A methionine sits in a loop of the target, a VOC domain-containing protein from Bacteroidota, where both a strand and a helix of a 94-residue minibinder rest against it. The surrounding site mixes aromatic and aliphatic side chains with charged ones.

Target sequence: MENRLQFHHVGTLVDNMDDAIKHYSELFGPDNISPVIAIGSQNVNVCFVKMADESFIELVESCSEDSVVARLVKKRVTYYHIGYKVDNITATVSELEQMDYRPMEYFYSEAFEGKRCIFLFSPDTHLIELIEK

Starting binder: SSSNRALEILRISEKGNIVTAKVRTRSRRVVELLDRFLRENVAQGNELRVEVRKEGDIYYVTIILRLPRPANGYGQAPMFYDLVEFRQEVERAN

Structure prediction before any mutation:
Amino acid sequence: MENRLQFHHVGTLVDNMDDAIKHYSELFGPDNISPVIAIGSQNVNVCFVKMADESFIELVESCSEDSVVARLVKKRVTYYHIGYKVDNITATVSELEQMDYRPMEYFYSEAFEGKRCIFLFSPDTHLIELIEK
Amino acid sequence: SSSNRALEILRISEKGNIVTAKVRTRSRRVVELLDRFLRENVAQGNELRVEVRKEGDIYYVTIILRLPRPANGYGQAPMFYDLVEFRQEVERAN
Repeated sequence: MENRLQFHHVGTLVDNMDDAIKHYSELFGPDNISPVIAIGSQNVNVCFVKMADESFIELVESCSEDSVVARLVKKRVTYYHIGYKVDNITATVSELEQMDYRPMEYFYSEAFEGKRCIFLFSPDTHLIELIEK
Repeated sequence: SSSNRALEILRISEKGNIVTAKVRTRSRRVVELLDRFLRENVAQGNELRVEVRKEGDIYYVTIILRLPRPANGYGQAPMFYDLVEFRQEVERAN
């Protein structure tokens, strides 16, 4: 690909944020755990675990049965997408389409400071998220 | 390239509180199973509309789900996983 996909995060659904934070604090150290961020529009809590090279595990906890991720948690989905930062999101989407990725609808993400984002999926059931720098 | 799967997921989109998915299959039985799966496992009291169009030997299905509130783009991923789960169950059963 001519447009670089810069790894940013693994989206990770958790049953209980407090338990997950204890676990990941032991793995990566407590200094690498962000504050918990409540995103009311999605009824989720989010917490970032910093890894090397400014990459993250994005922990996502459902706050209610009407959260955007409640059905995924019931299905026991855990790692549900990989997020990449990109310089030119429309050109990157065009290149991915040539590789049989299918784009979903663009949106502006509260979790990423209102930046433009898009999910894409491949024929092999892999879900990725692009975040415009 | 097209998949030789029981169900091909063509597009998922979201506008306001409406999530739309477009899929296709060569099997009328898969269409019937999909409609039941969506009503039993996905709708959960929300308004669900399933439109079917047959073109040749292929059934094109448009799935329209009304969410209780706008999800700001994040309603699309759950729909993808619903369809993948359904496809896996159908393929495992046959």

That methionine is the target's Met104. The binder's first strand also meets target Arg102 and Glu105, while its second helix covers target Leu72, Tyr80, Phe119 and Phe121. Every structure and outcome here comes from computation, and none from experiment. Each variant is made from, and compared with, the running best, initially the starting binder.

## Position 10

What does Leu10→Tyr do in the binder's first strand?

Predicted affinity holds about level, and the substitution is not kept. Both side chains only graze target Arg102 and Phe121, so the ring seems to add little.

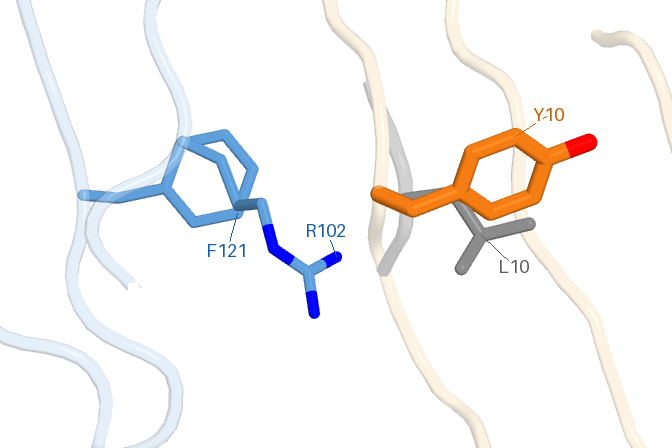
Leu10→Tyr beside target Arg102 and Phe121, with the old side chain gray, the new one orange and target residues blue. Only one of the repeated predictions is pictured each time, with dashes for its possible hydrogen bonds; only those that persist from model to model count as bonds in the text.

## Position 73

How does Gly73→Met fare, just before the second helix?

Predicted affinity falls sharply. Glycine hardly reaches target Phe107 and Phe119, whereas methionine lies against Glu105 and Phe107, but binder Tyr74 loses its packing against target Ser109. A side chain here may disturb the neighboring ring.

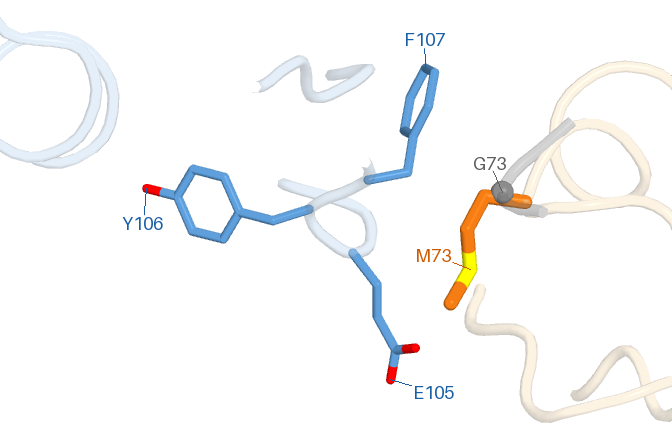
Gly73→Met with target Glu105, Tyr106 and Phe107.

## Position 74

What follows from Tyr74→His in the second helix?

Predicted affinity is essentially unchanged, and tyrosine stays. Histidine keeps target Gln42 and Phe107 but gives up Val68, Ser109 and Phe119. New hydrogen bonds may compensate, from histidine to target Gln42 and from binder Asn72 to the backbone of target Tyr108.

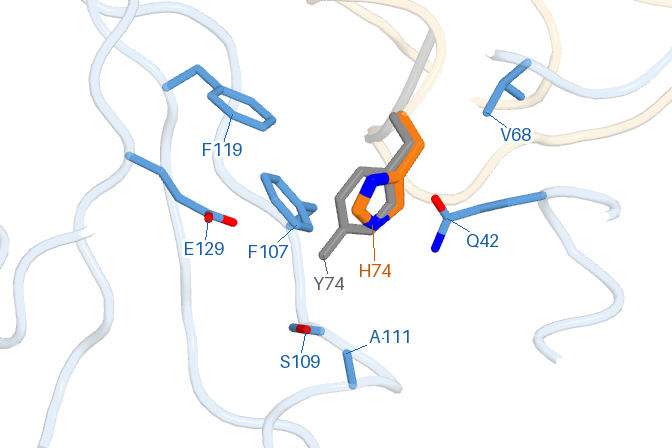
Tyr74→His among target residues including Gln42, Phe107, Ser109 and Phe119.

## Position 71

What happens with Ala71→Gly, in the loop leading to the second helix?

Predicted affinity rises, making this variant the running best. Alanine only brushes target Val68, and glycine brushes Val68 and Gln42. The gains lie nearby: binder Pro68 settles against target Asp66, and binder Arg69 hydrogen-bonds to the backbone of target Gly40 and Ser41. Glycine's backbone freedom probably lets the loop fit better.

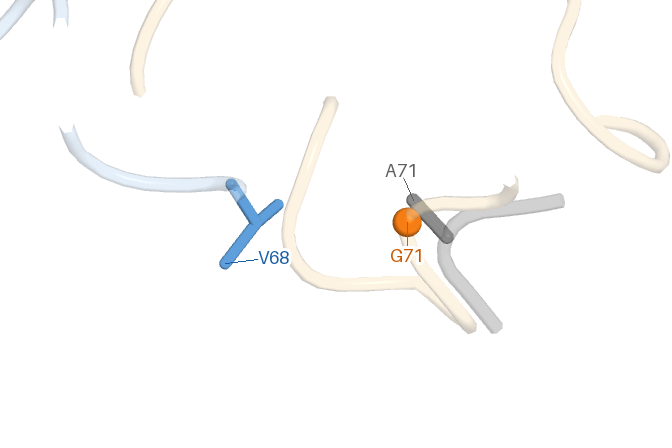
Ala71→Gly next to target Val68.

## Positions 77 and 89

How do Ala77→Pro and Glu89→Lys act together in the second helix?

With this pair predicted affinity rises, and both join Gly71 in the running best. Alanine touches target Tyr80, while proline's nonpolar ring also reaches Phe119 and Leu127. Binder Tyr81 gains contact with target Lys75. Position 89 has no lasting contact in either form, so proline is the likelier cause, though no variant separates the two.

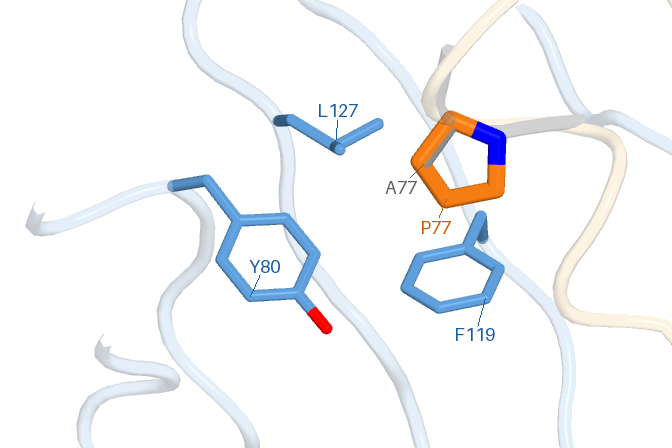
Ala77→Pro with target Tyr80, Phe119 and Leu127.

## Positions 68 and 78

What comes of Pro68→Glu in the loop with Pro78→Thr in the second helix?

Predicted affinity falls steeply. Pro68 rests on target Asp66, and glutamate puts a like charge beside it. Threonine trades Pro78's nonpolar contact with target Leu72 for contact with Arg71 and a hydrogen bond to Val68's backbone. Either change could be costly.

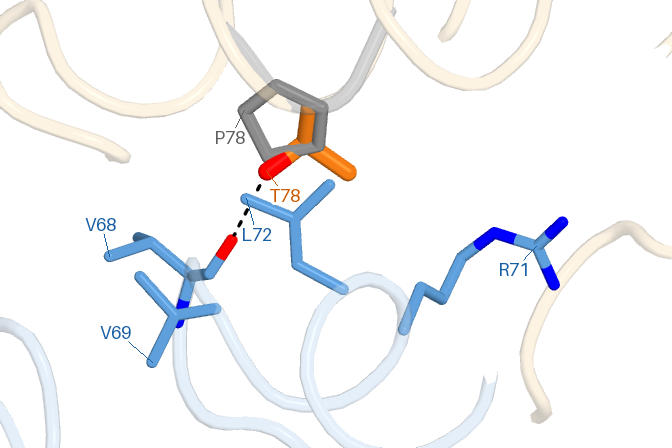
Pro78→Thr with target Val68, Val69, Arg71 and Leu72.

## Lysine at 68

What does Pro68→Lys do alone?

Predicted affinity falls. Lysine forms a salt bridge with target Asp66, but binder Val42 loses target Arg71, and binder Tyr74 loses a hydrogen bond that the running best makes to target Glu129. Proline may shape the loop in a way that a complementary charge cannot replace.

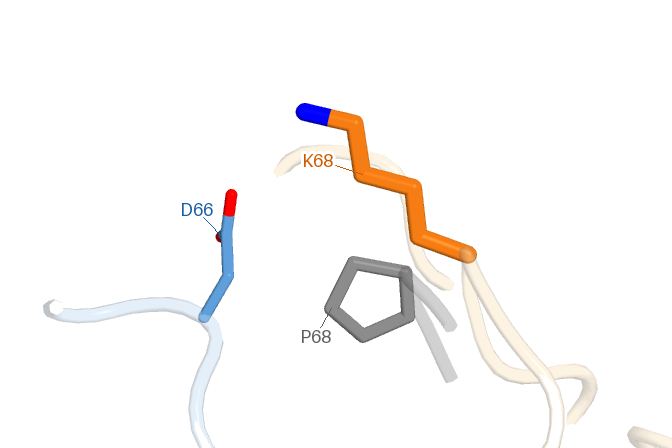
Pro68→Lys beside target Asp66.

## Positions 13 and 80

How does the binder take Ser13→Tyr in the first strand with Phe80→Trp in the second helix?

The result is a fall in predicted affinity. Serine sits against target Glu105, which tyrosine scarcely touches. Tryptophan keeps phenylalanine's contacts with target Met104, Phe121 and Leu127 but exchanges Thr125 for His126. Either larger side chain may fit less well.

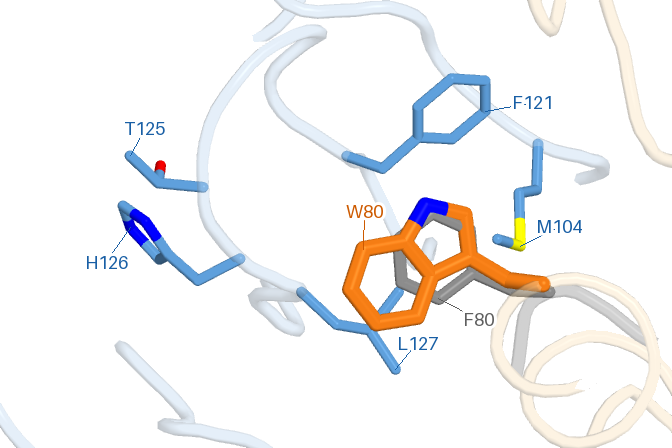
Phe80→Trp with target Met104, Phe121, Thr125, His126 and Leu127.

## Position 78

What is the effect of Pro78→Phe in the second helix?

Predicted affinity falls a long way. The ring keeps target Leu72 and adds Val68 and Val69, yet binder Tyr74 loses target Val68, and binder Arg69 loses its salt bridge with target Asp66. The extra bulk appears to displace neighboring contacts.

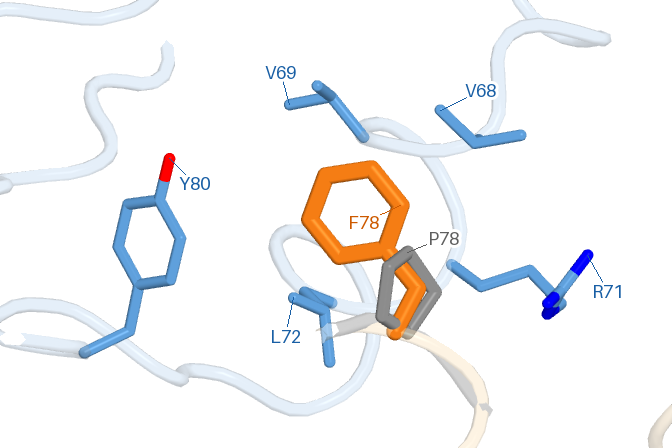
Pro78→Phe among target residues including Val68, Val69 and Leu72.

## Positions 46 and 72

Where do two loop substitutions, Asn46→Arg and Asn72→Ala, lead?

Here predicted affinity falls. Neither residue at 46 holds a target contact. Alanine loses Asn72's hydrogen bond to target Ser41 and only skims Asp66, while contacts shift along the binder's first strand. The missing bond is a plausible cause, but it is not isolated.

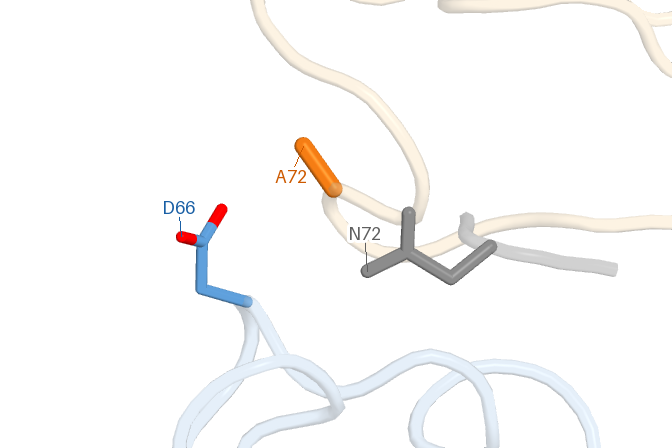
Asn72→Ala near target Asp66, with the old binder laid onto the new pose.

## Positions 72 and 78

What if Asn72→Ala is paired with Pro78→Thr?

Predicted affinity falls for this pair. Alanine touches target Gln42 in place of the bond to Ser41. Threonine retains target Leu72, adds Arg71 and bonds to Val68's backbone, but binder Tyr74 loses its packing on target Ser109 and its bond to Glu129. The losses seem to outweigh the additions.

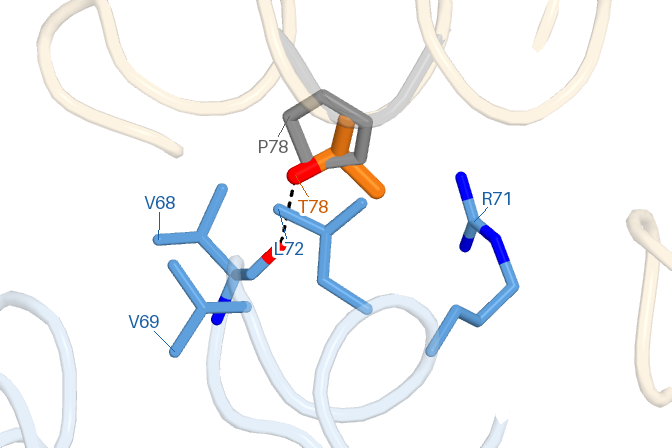
Pro78→Thr beside target Val68, Val69, Arg71 and Leu72.

## Positions 9 and 69

How do Ile9→Glu in the first strand and Arg69→Gln in the loop fare?

Predicted affinity falls greatly, and the variant cannot be placed reliably on the target, so its contacts are unknown. In the running best, Ile9 touches target Phe121 and bonds through its backbone to Arg102, while Arg69 pairs with target Asp66. Removing a nonpolar side chain and a positive charge may loosen two anchors at once.

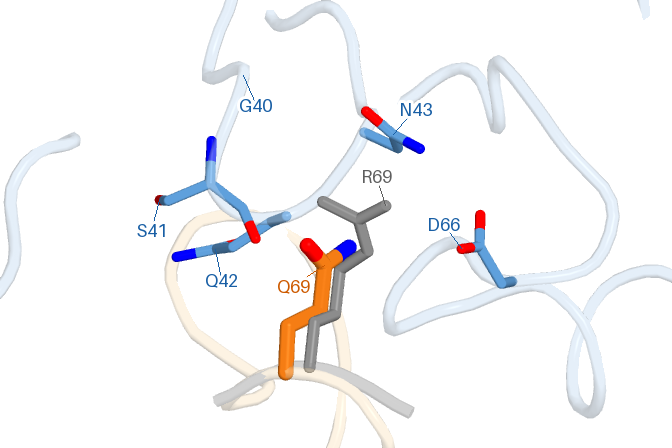
Arg69→Gln near target Ser41, Gln42 and Asp66, with the variant laid onto the earlier design's pose.

## Asparagine at 68

What does Pro68→Asn do to the binder?

A large fall in predicted affinity follows. Asparagine loses proline's contact with target Asp66 and finds no stable replacement. Binder Val42 again loses target Arg71, and binder Tyr74 loses target Glu129, supporting the idea that proline organizes this loop.

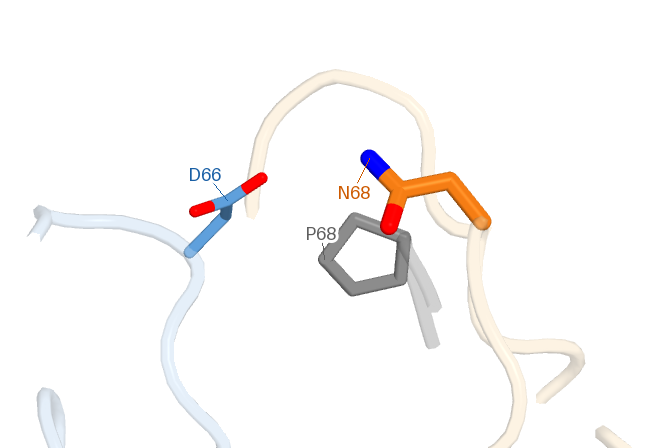
Pro68→Asn beside target Asp66.

## Positions 13 and 74

What happens when Ser13→Gly in the first strand accompanies Tyr74→His in the second helix?

Predicted affinity falls. Glycine nearly loses serine's contact with target Glu105. Histidine keeps target Gln42, Val68 and Phe107 but loses Phe119 and the bonds to Ser109 and Glu129. Since histidine is neutral in the starting binder, the cost may come from glycine or from the Glu129 bond, which that binder lacks.

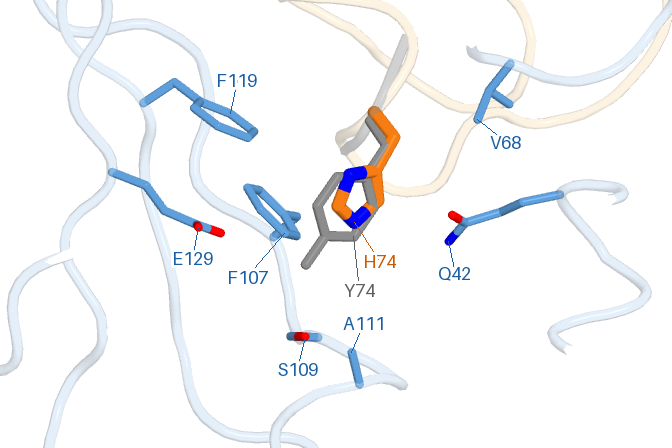
Tyr74→His among target residues including Gln42, Ser109, Phe119 and Glu129.

## Positions 60 and 78

What results from Tyr60→Asp in the fourth strand with Pro78→Asn in the second helix?

Predicted affinity falls markedly. Asparagine bonds to the backbone of target Val68 but gives up Leu72, and binder Tyr74 loses target Ser109. A polar group may suit this spot poorly. Position 60 has no consistent target contact before or after, so contacts cannot reveal its share.

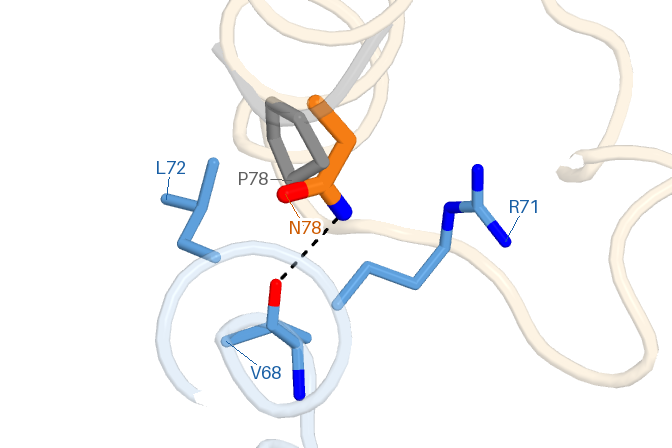
Pro78→Asn with target Val68, Arg71 and Leu72.

## Positions 42 and 77

How does Val42→Phe in the first helix combine with Pro77→Val in the second?

This variant's predicted affinity falls. Both positions keep their target partners: Arg71 for 42, and Tyr80, Phe119 and Leu127 for 77. However, binder Tyr74 loses packing on target Ser109 and its bond to Glu129, and binder Tyr81 loses target Lys75, suggesting that the helix sits differently.

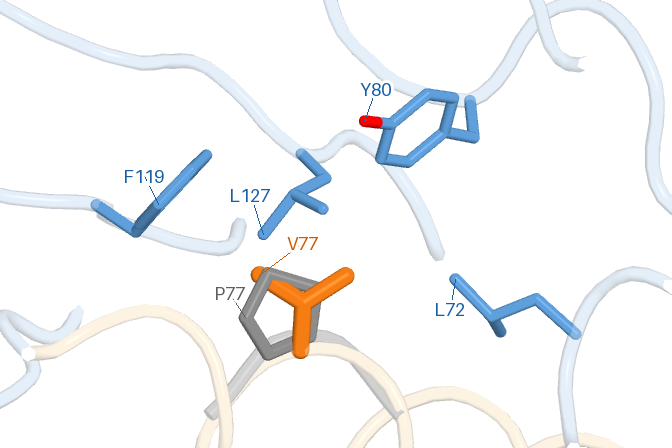
Pro77→Val with target Leu72, Tyr80, Phe119 and Leu127.

## What the target wants

The best design overall carries Ala71→Gly, Ala77→Pro and Glu89→Lys. Its predicted affinity is far above the starting binder's, and its interface is modelled with confidence.

Final binder: SSSNRALEILRISEKGNIVTAKVRTRSRRVVELLDRFLRENVAQGNELRVEVRKEGDIYYVTIILRLPRPGNGYGQPPMFYDLVEFRQKVERAN

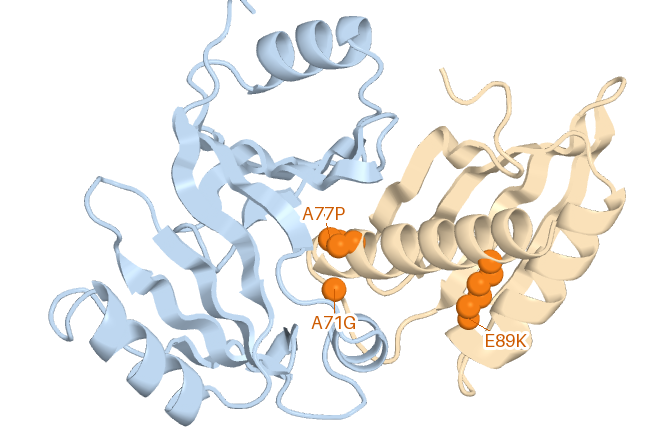
The final complex, with the target pale blue, the binder pale orange and side chains that differ from the start as orange spheres.

The predictions favor a second helix that sets aromatic residues around compact prolines. Binder Tyr74 lies on target Phe107 and Phe119 and bonds to Ser109 and Glu129. Binder Phe80 covers target Met104 and Phe121, and binder Tyr81 meets target Leu72 and Tyr80. Pro77 and Pro78 supply nonpolar contacts between them. In the preceding binder loop, the favored residues are rigid Pro68, flexible Gly71 and hydrogen-bonding Asn72.

Around this core, binder Ile9 and Ile12 add nonpolar contacts, and charges are matched: binder Glu8, Arg11 and Arg69 pair with target Arg102, Glu105 and Asp66 respectively, while binder Asp82 and Glu85 face target Lys75.

The predictions disfavor replacing binder Pro68 or Pro78, putting methionine at 73, or changing Ile9 and Arg69 together to glutamate and glutamine. They also argue against adding a local contact at the expense of those the binder already makes.